# A nanobody against ApaG, replacement by replacement

The target is the protein ApaG from Gammaproteobacteria: MNTAQLKLQQSIEVKVQPRYLPEHSNEELAEYTFAYTVRIANNSEQSVQLLARHWIITDGNNTIREVEGEGVVGQQPDIMPGESYSYSSGAILSTKTGTMEGSYKMRSFEGVDFNAIIEPFGLVHPNSLQ

The starting binder is a nanobody (VHH): QVQLVETGGGLVQAGGSLRLSCATSGFTLSLYNGGWYRQAPGKERELVASITFDGITNYADSVKGRFTISRDNAKNTISLEMNSLKPDDTAVYYCNIINIFSPGKDNWGQGTQVTVSS

Structure prediction before any mutation:
């Protein structure tokens, strides 16, 4: 990773707010449904485009699954300097707790490919917070 | 099977308004993200507006302030209200929905023509 890539990576802030969706869960069948809202802020001086996503999902039994695909929610948005892009999606766990982490593949307007980092965050059923 | 039917297209004068509707069936819309795309002759399909299952909206710069996307989960519809239409808005408009747990599987309608005359 070169200096331009590192500077761009450090200029993209990714914040995620997860939440449990009891109305879309089935606890008798161990289906725990979570939504998450992602905000991607571009603090660099150039426009960037989100090209692809890579999610690593670890459940409470340490079973790992990965999700890769083009874009997010069917889109490859451009994010201008000083602006942000928000979207929501979901995940179903077979355990009451788990984690998600990963990266977005990004391209700057000048053609530099880099990753925006998604720091690990928890998916936690409310009763697991005791 | 998931089915999508776009309606509300037609011919309209510049400065006019149209409301597109995407009727969905065969599933519960509440767990789907949705959007409207358009494709003019000789151009690539482009995003016009999107709305997440929980109501977060995004708009193309070219339509921001003029178009409004909305959803009604009780009626299984996603709508696009288009105001202050310009000839450059002329295109076939497509509805798209994506299940939040299966993001690699798009569902598309057949499209509805919007023609804006000067």
């Amino acid at each position: 990773m070169n200096t331009a890539q590192l500077k761009l990576q450090q200029s993209i802030e990714v914040k995620v707010q997860p939440r449990y969706l009891p109305e879309h869960s089935n606890e008798e069948l161990a289906e725990y449904t979570f939504a998450y809202t992602v905000r991607i802020a571009n603090n660099s001086e150039q426009s960037v485009q989100l090209l692809a996503r890579h999610w690593i999902i670890t459940d409470g039994n340490n079973t790992i699954r990965e999700v890769e695909g083009e874009g997010v929610v069917g889109q490859q948005p451009d994010i201008m300097p000083g602006e942000s892009y928000s979207y929501s999606s979901g995940a179903i766990l077979s355990t009451k707790t788990g984690t998600m982490e990963g990266s977005y593949k990004m391209r700057s307007f000048e053609g530099v490919d880099f990753n925006a980092i998604i720091e690990p965050f928890g998916l936690v059923h409310p009763n697991s917070l005791q | 099977q998931v089915q999508l039917v776009e309606t509300g297209g037609g011919l309209v004068q510049a400065g006019g308004s149209l409301r597109l509707s995407c009727a969905t069936s065969g599933f519960t819309l509440s767990l789907y993200n949705g959007g409207w795309y358009r494709q003019a002759p000789g151009k690539e399909r482009e995003l016009v507006a999107s709305i997440t299952f929980d109501g977060i909206t995004n708009y193309a710069d070219s339509v921001k302030g003029r178009f409004t996307i909305s959803r009604d989960n009780a009626k299984n519809t996603i709508s696009l209200e288009m105001n202050s239409l310009k000839p450059d808005d002329t295109a076939v408009y497509y509805c798209n929905i994506i299940n939040i747990f299966s993001p690699g599987k798009d569902n598309w309608g057949q499209g509805t023509q919007v023609t804006v005359s000067s």

Residues are numbered sequentially along each chain, not by an antibody scheme. All structures and binding outcomes here are computed, and none is measured experimentally.

## The site

The nanobody sits on a set of target strands and neighbouring loops, centred on the stretch from Y85 to I92. Binder CDR2 lies along target Y85 to S89 and reaches R19, while CDR3 covers S89 to I92, T33 and R53. CDR1 touches target H24 and S88, and framework residues Y37 and L47 meet target G74 and Q75. This is the best design so far until a mutant improves on it.

## S50L+N58F

S50L+N58F is predicted to bind far more loosely than the starting design. Binder S50 hydrogen-bonds to target Q75, while binder N58 rests against target Y85 and bonds to the backbone of S86. Neither new side chain can form such bonds, which may be why the mutant cannot be placed reliably.

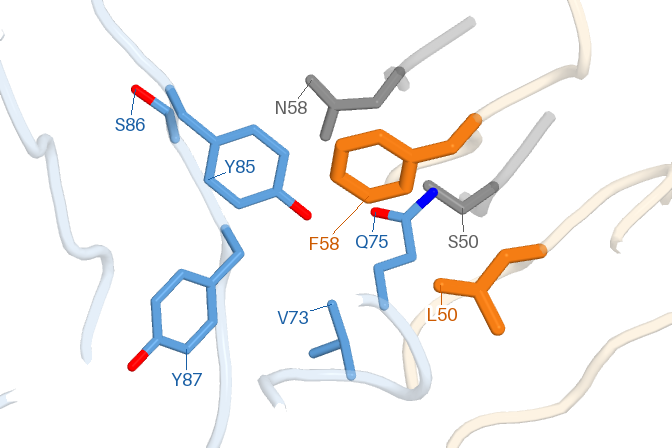
S50L+N58F near target Q75, Y85 and S86, with old side chains gray, new ones orange and target residues blue. Dashes in these pictures mark polar contacts in a single prediction; the text counts only contacts that most of the models share.

## T28S+S30R

T28S+S30R versus the best design so far: the mutant is expected to bind much more weakly. In CDR1, T28 has no lasting contact and S30 only grazes target H24. The mutant has no dependable modelled position, and such sparse original contacts do not explain the loss.

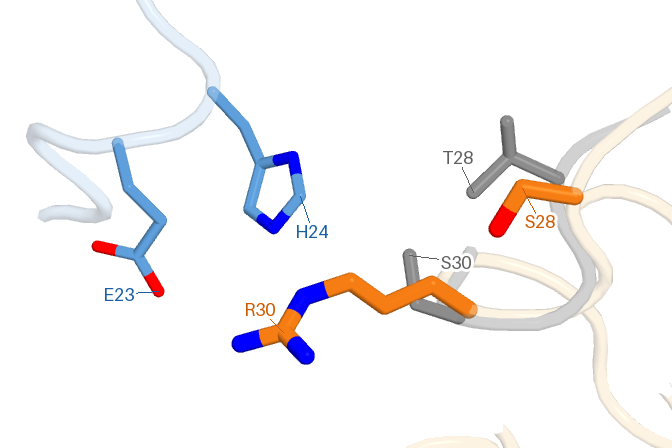
T28S+S30R beside target E23 and H24.

## I100T+F101Y

The modelled interaction suffers greatly with I100T+F101Y. Binder I100 lies against target S89 and G90, its backbone bonded to S89, and binder F101 covers target T33, G90, A91 and I92. Both replacements bring a hydroxyl to a largely nonpolar patch, a plausible cost, although the new arrangement is too uncertain to inspect.

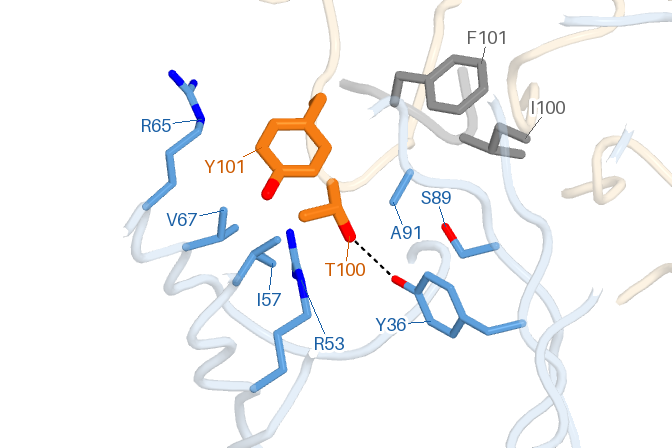
I100T+F101Y with target residues including R53, S89 and A91.

## I100L+P103K

With I100L+P103K, the binder is predicted to hold the target far less firmly, and no clear binding mode emerges. Leucine changes the shape that fits against target S89 and G90. Binder P103 leans on target R53, so lysine would put one positive charge beside another. Either could be responsible.

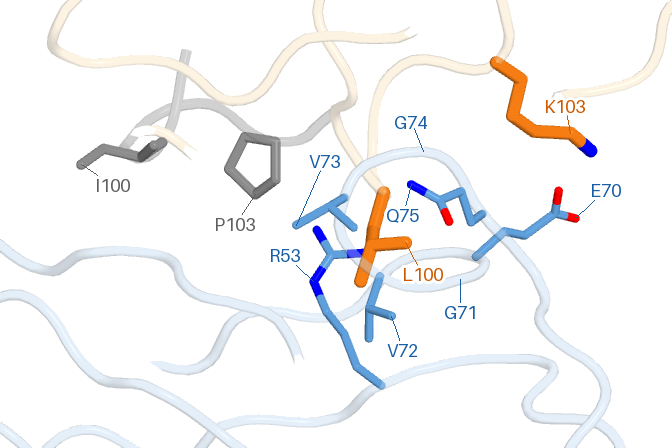
I100L+P103K laid onto the earlier design's pose, near target R53 and E70 to Q75.

## S50G+F53M

S50G+F53M gives a much looser predicted binder than the best design so far. Glycine removes the hydroxyl that bonds to target Q75. Methionine puts a flexible chain in place of the ring that lies against target L21, A35, S88 and S89. The mutant's placement is unresolved, and the two effects cannot be separated.

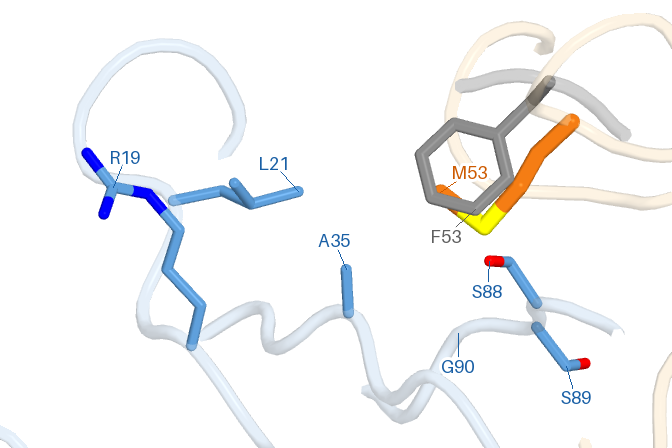
F53M near target L21, A35, S88 and S89.

## T28S+G104D

Against the best design so far, T28S+G104D is predicted to bind tighter. Binder G104 has no steady contact, whereas D104 forms a salt bridge with target R53. Position 28 stays off the target, and binder I56 loses its contact with target Y87.

The charge pair is the likeliest source of the gain, though it is not tested alone. Since T28S is tolerated here, suspicion for the earlier CDR1 loss shifts to S30R. Both T28S and G104D are carried forward.

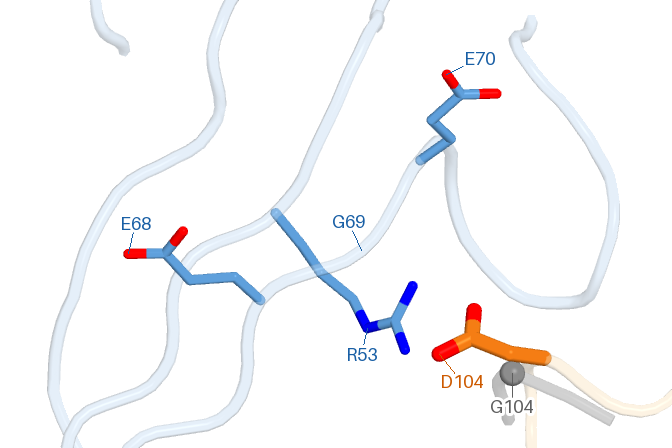
G104D near target R53, E68, G69 and E70.

## S50R+N58D

The computed interaction suffers heavily with S50R+N58D. Binder R50 gives up the bond to target Q75, instead lying against Y85 and bonding to it and to the S86 backbone. Binder D58 loses that backbone bond and only brushes Y85. Elsewhere, binder Y37 gains a bond to target Q75 and binder T52 leaves target S88. The new bonds apparently do not compensate for the original arrangement.

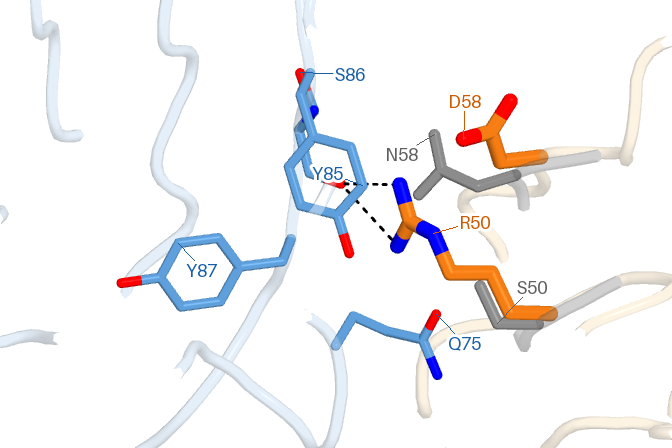
S50R+N58D with target Q75, Y85, S86 and Y87.

## T52A+F101L

With T52A+F101L, the modelled binder holds the target less firmly. Binder T52 sits against target Y87 and S88, but the smaller alanine hardly reaches S88. Binder L101 keeps the same partners as phenylalanine: target T33, G90, A91 and I92. The visible loss is at position 52, although leucine may also fill its patch less completely.

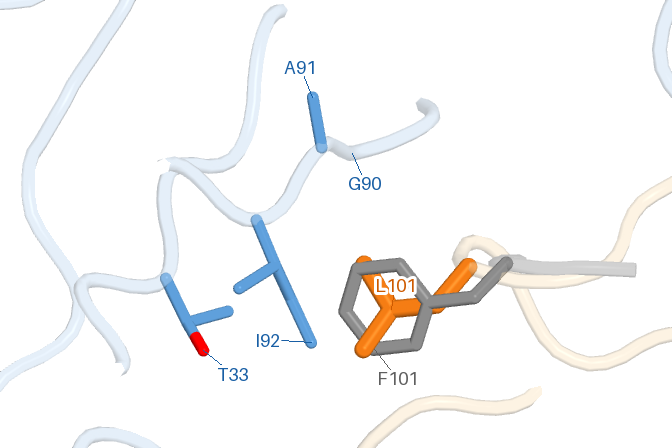
F101L against target T33, G90, A91 and I92.

## G34A+D106Q

G34A+D106Q yields a tighter predicted binder than the best design so far. Binder position 34 makes no regular contact before or after. Q106 just brushes target G74, where aspartate had no steady partner, and binder I56 regains target Y87.

These small changes do not really explain the gain. Alanine might steady the binder's backbone, but that is conjecture. Both replacements are kept.

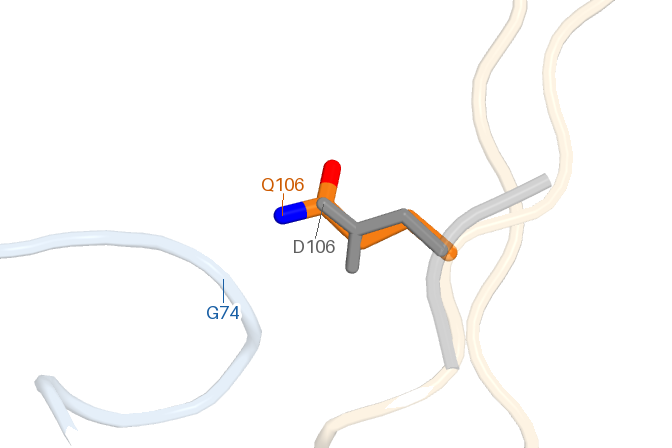
D106Q beside target G74.

## S30Y+F53Y

Compared with the best design so far, S30Y+F53Y is expected to bind far more weakly. Binder Y30 now rests on target H24, while Y53 keeps target A35 and S88 but loses S89.

The changes spread. Binder D54 loses its salt bridge to target R19, and binder L47 and S50 release target Q75. Binder Y37 takes up Q75, and binder L31 reaches target L21. The added bulk at one or both positions may shift the whole nanobody.

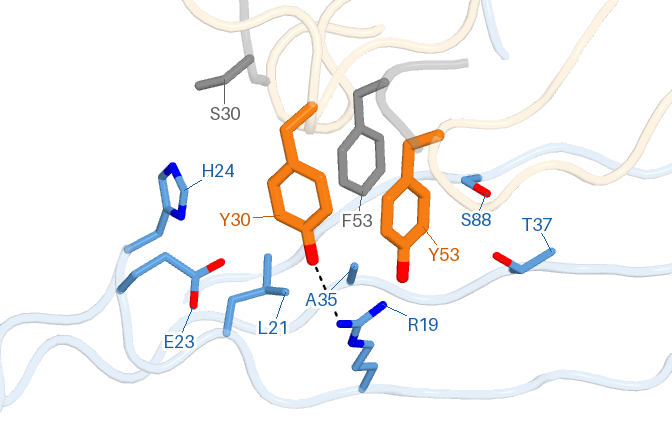
S30Y+F53Y among target R19, L21, H24, A35 and S88.

## S30I+P103E

The predicted interaction benefits from S30I+P103E. Binder I30 settles against target H24, which serine only grazed. Binder E103 keeps proline's contact with target R53 and adds a salt bridge to it, plus a hydrogen bond to target S89. Binder F53 loses touch with S89.

Acidic side chains at 103 and 104 now both pair with the arginine, consistent with the poor result for the mutant containing K103. Either replacement may contribute, and both join the best design so far.

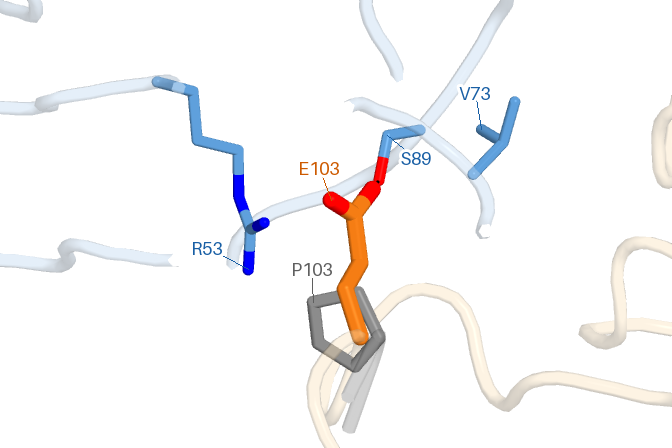
P103E with target R53, V73 and S89.

## S50Y+D104W

With S50Y+D104W, the binder is computed to hold the target much less firmly. Like arginine before it, binder Y50 trades target Q75 for Y85 and the S86 backbone. Binder W104 makes only glancing contact with target R53 and cannot form a salt bridge. Large aromatic side chains appear to be poor substitutes for these small polar ones.

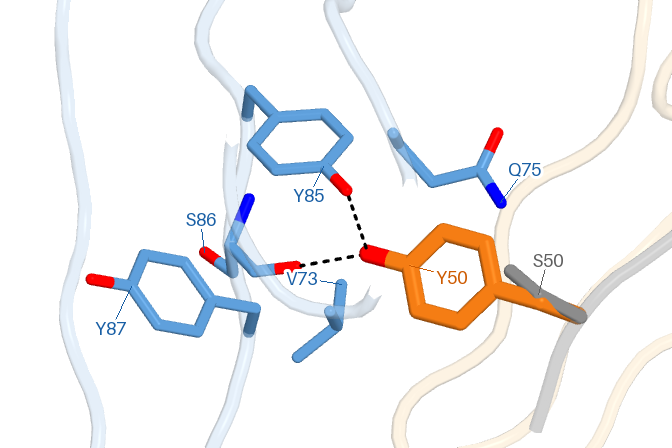
S50Y near target Q75, Y85 and S86.

## D54E+N58Q

D54E+N58Q makes a far looser predicted binder than the best design so far. Each side chain grows by one methylene. Binder E54 keeps the salt bridge to target R19 and the bond to S88, adding packing against R19 and a bond to T37. However, binder Q58 retains only target Y85 and loses the S86 backbone bond, while binder I56 comes away from target S86 and Y87. The extra length may lift CDR2 off the strand despite the conserved chemistry.

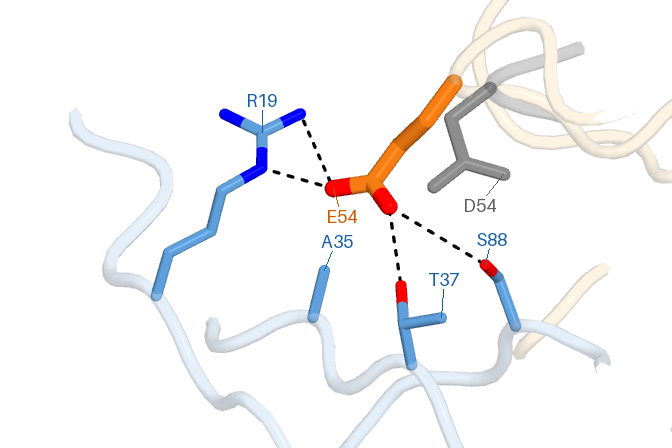
D54E with target R19, A35, T37 and S88.

## T52V+N58L

Set beside the best design so far, T52V+N58L is predicted to bind much more weakly, with no trustworthy placement. Valine resembles threonine in shape but brings no hydroxyl to target Y87 and S88. Leucine lacks the amide that bonds to the target's S86 backbone. Every substitute tried for binder N58 lacks that bond or leaves the complex unresolved, suggesting that it matters.

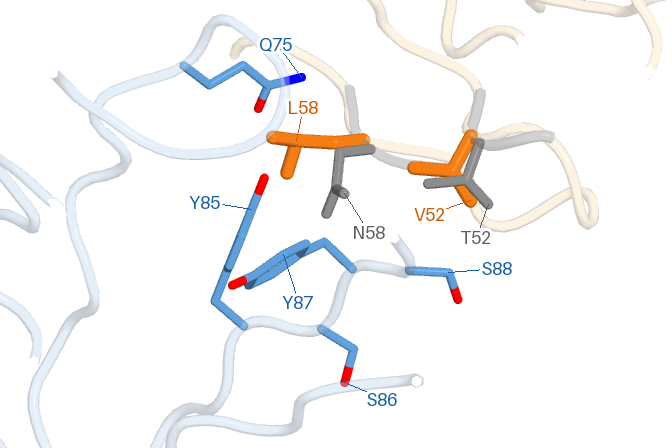
T52V+N58L along target Y85 to S88.

## I30K+F53V

The modelled interaction suffers with I30K+F53V. Binder K30 leaves target H24 and merely skims E23. Binder V53 loses target A35, though it still touches S88 and bonds to it through its backbone.

Binder L47 and S50 again release target Q75, and binder Y37 switches its bond from the G74 backbone to Q75. New contacts from binder L31 to target L21 and binder N33 to target S88 seem insufficient to offset these losses.

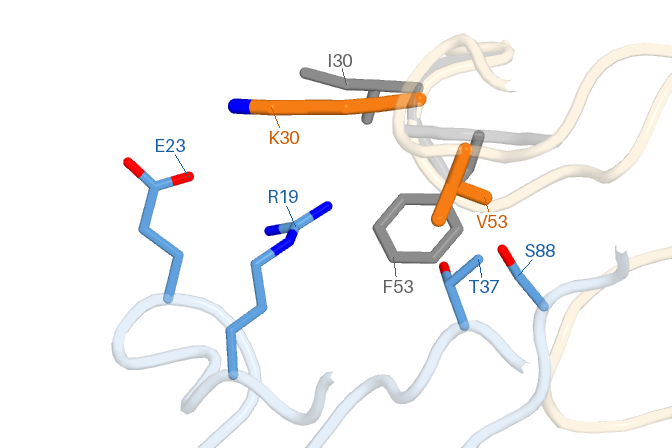
I30K+F53V, with the old binder laid onto the new pose, near target R19, E23, T37 and S88.

## What this target wants

The best design overall carries T28S+S30I+G34A+P103E+G104D+D106Q. It is predicted to bind far better than the start, and its interface is modelled with confidence.

Its sequence is: QVQLVETGGGLVQAGGSLRLSCATSGFSLILYNAGWYRQAPGKERELVASITFDGITNYADSVKGRFTISRDNAKNTISLEMNSLKPDDTAVYYCNIINIFSEDKQNWGQGTQVTVSS

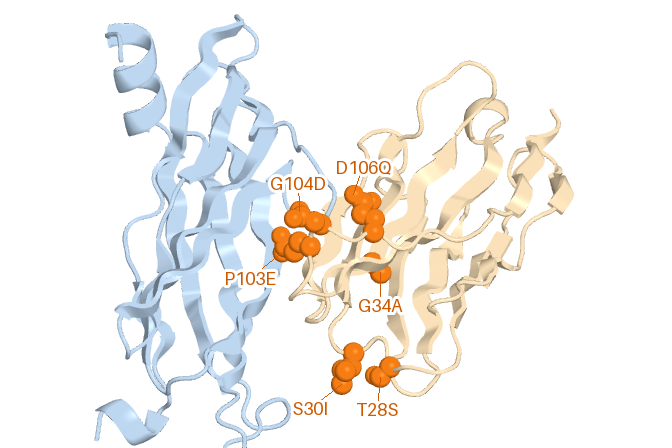
The final complex, with the target pale blue, the binder pale orange and side chains that differ from the start as orange spheres.

Because replacements come in pairs, preferences at single positions remain inferences. The predictions favor keeping CDR2 intact: small, polar S50 for target Q75, T52 and I56 along target S86 to S88, F53 against target A35, D54 for target R19, and N58 for the target's S86 backbone. Binder N33, Y37 and L47 provide support at target S88, G74 and Q75, though they are never varied.

In CDR3, the predictions favor nonpolar I100 and F101 over target S89 to I92, and acidic residues at 103 and 104 beside target R53. In CDR1, they favor isoleucine at 30 against target H24. The changes to avoid are positive charge at binder 30 or 103, bulk at 50 or 104, hydroxyls at 100 and 101, and altered length or polarity in CDR2, even where these create new contacts.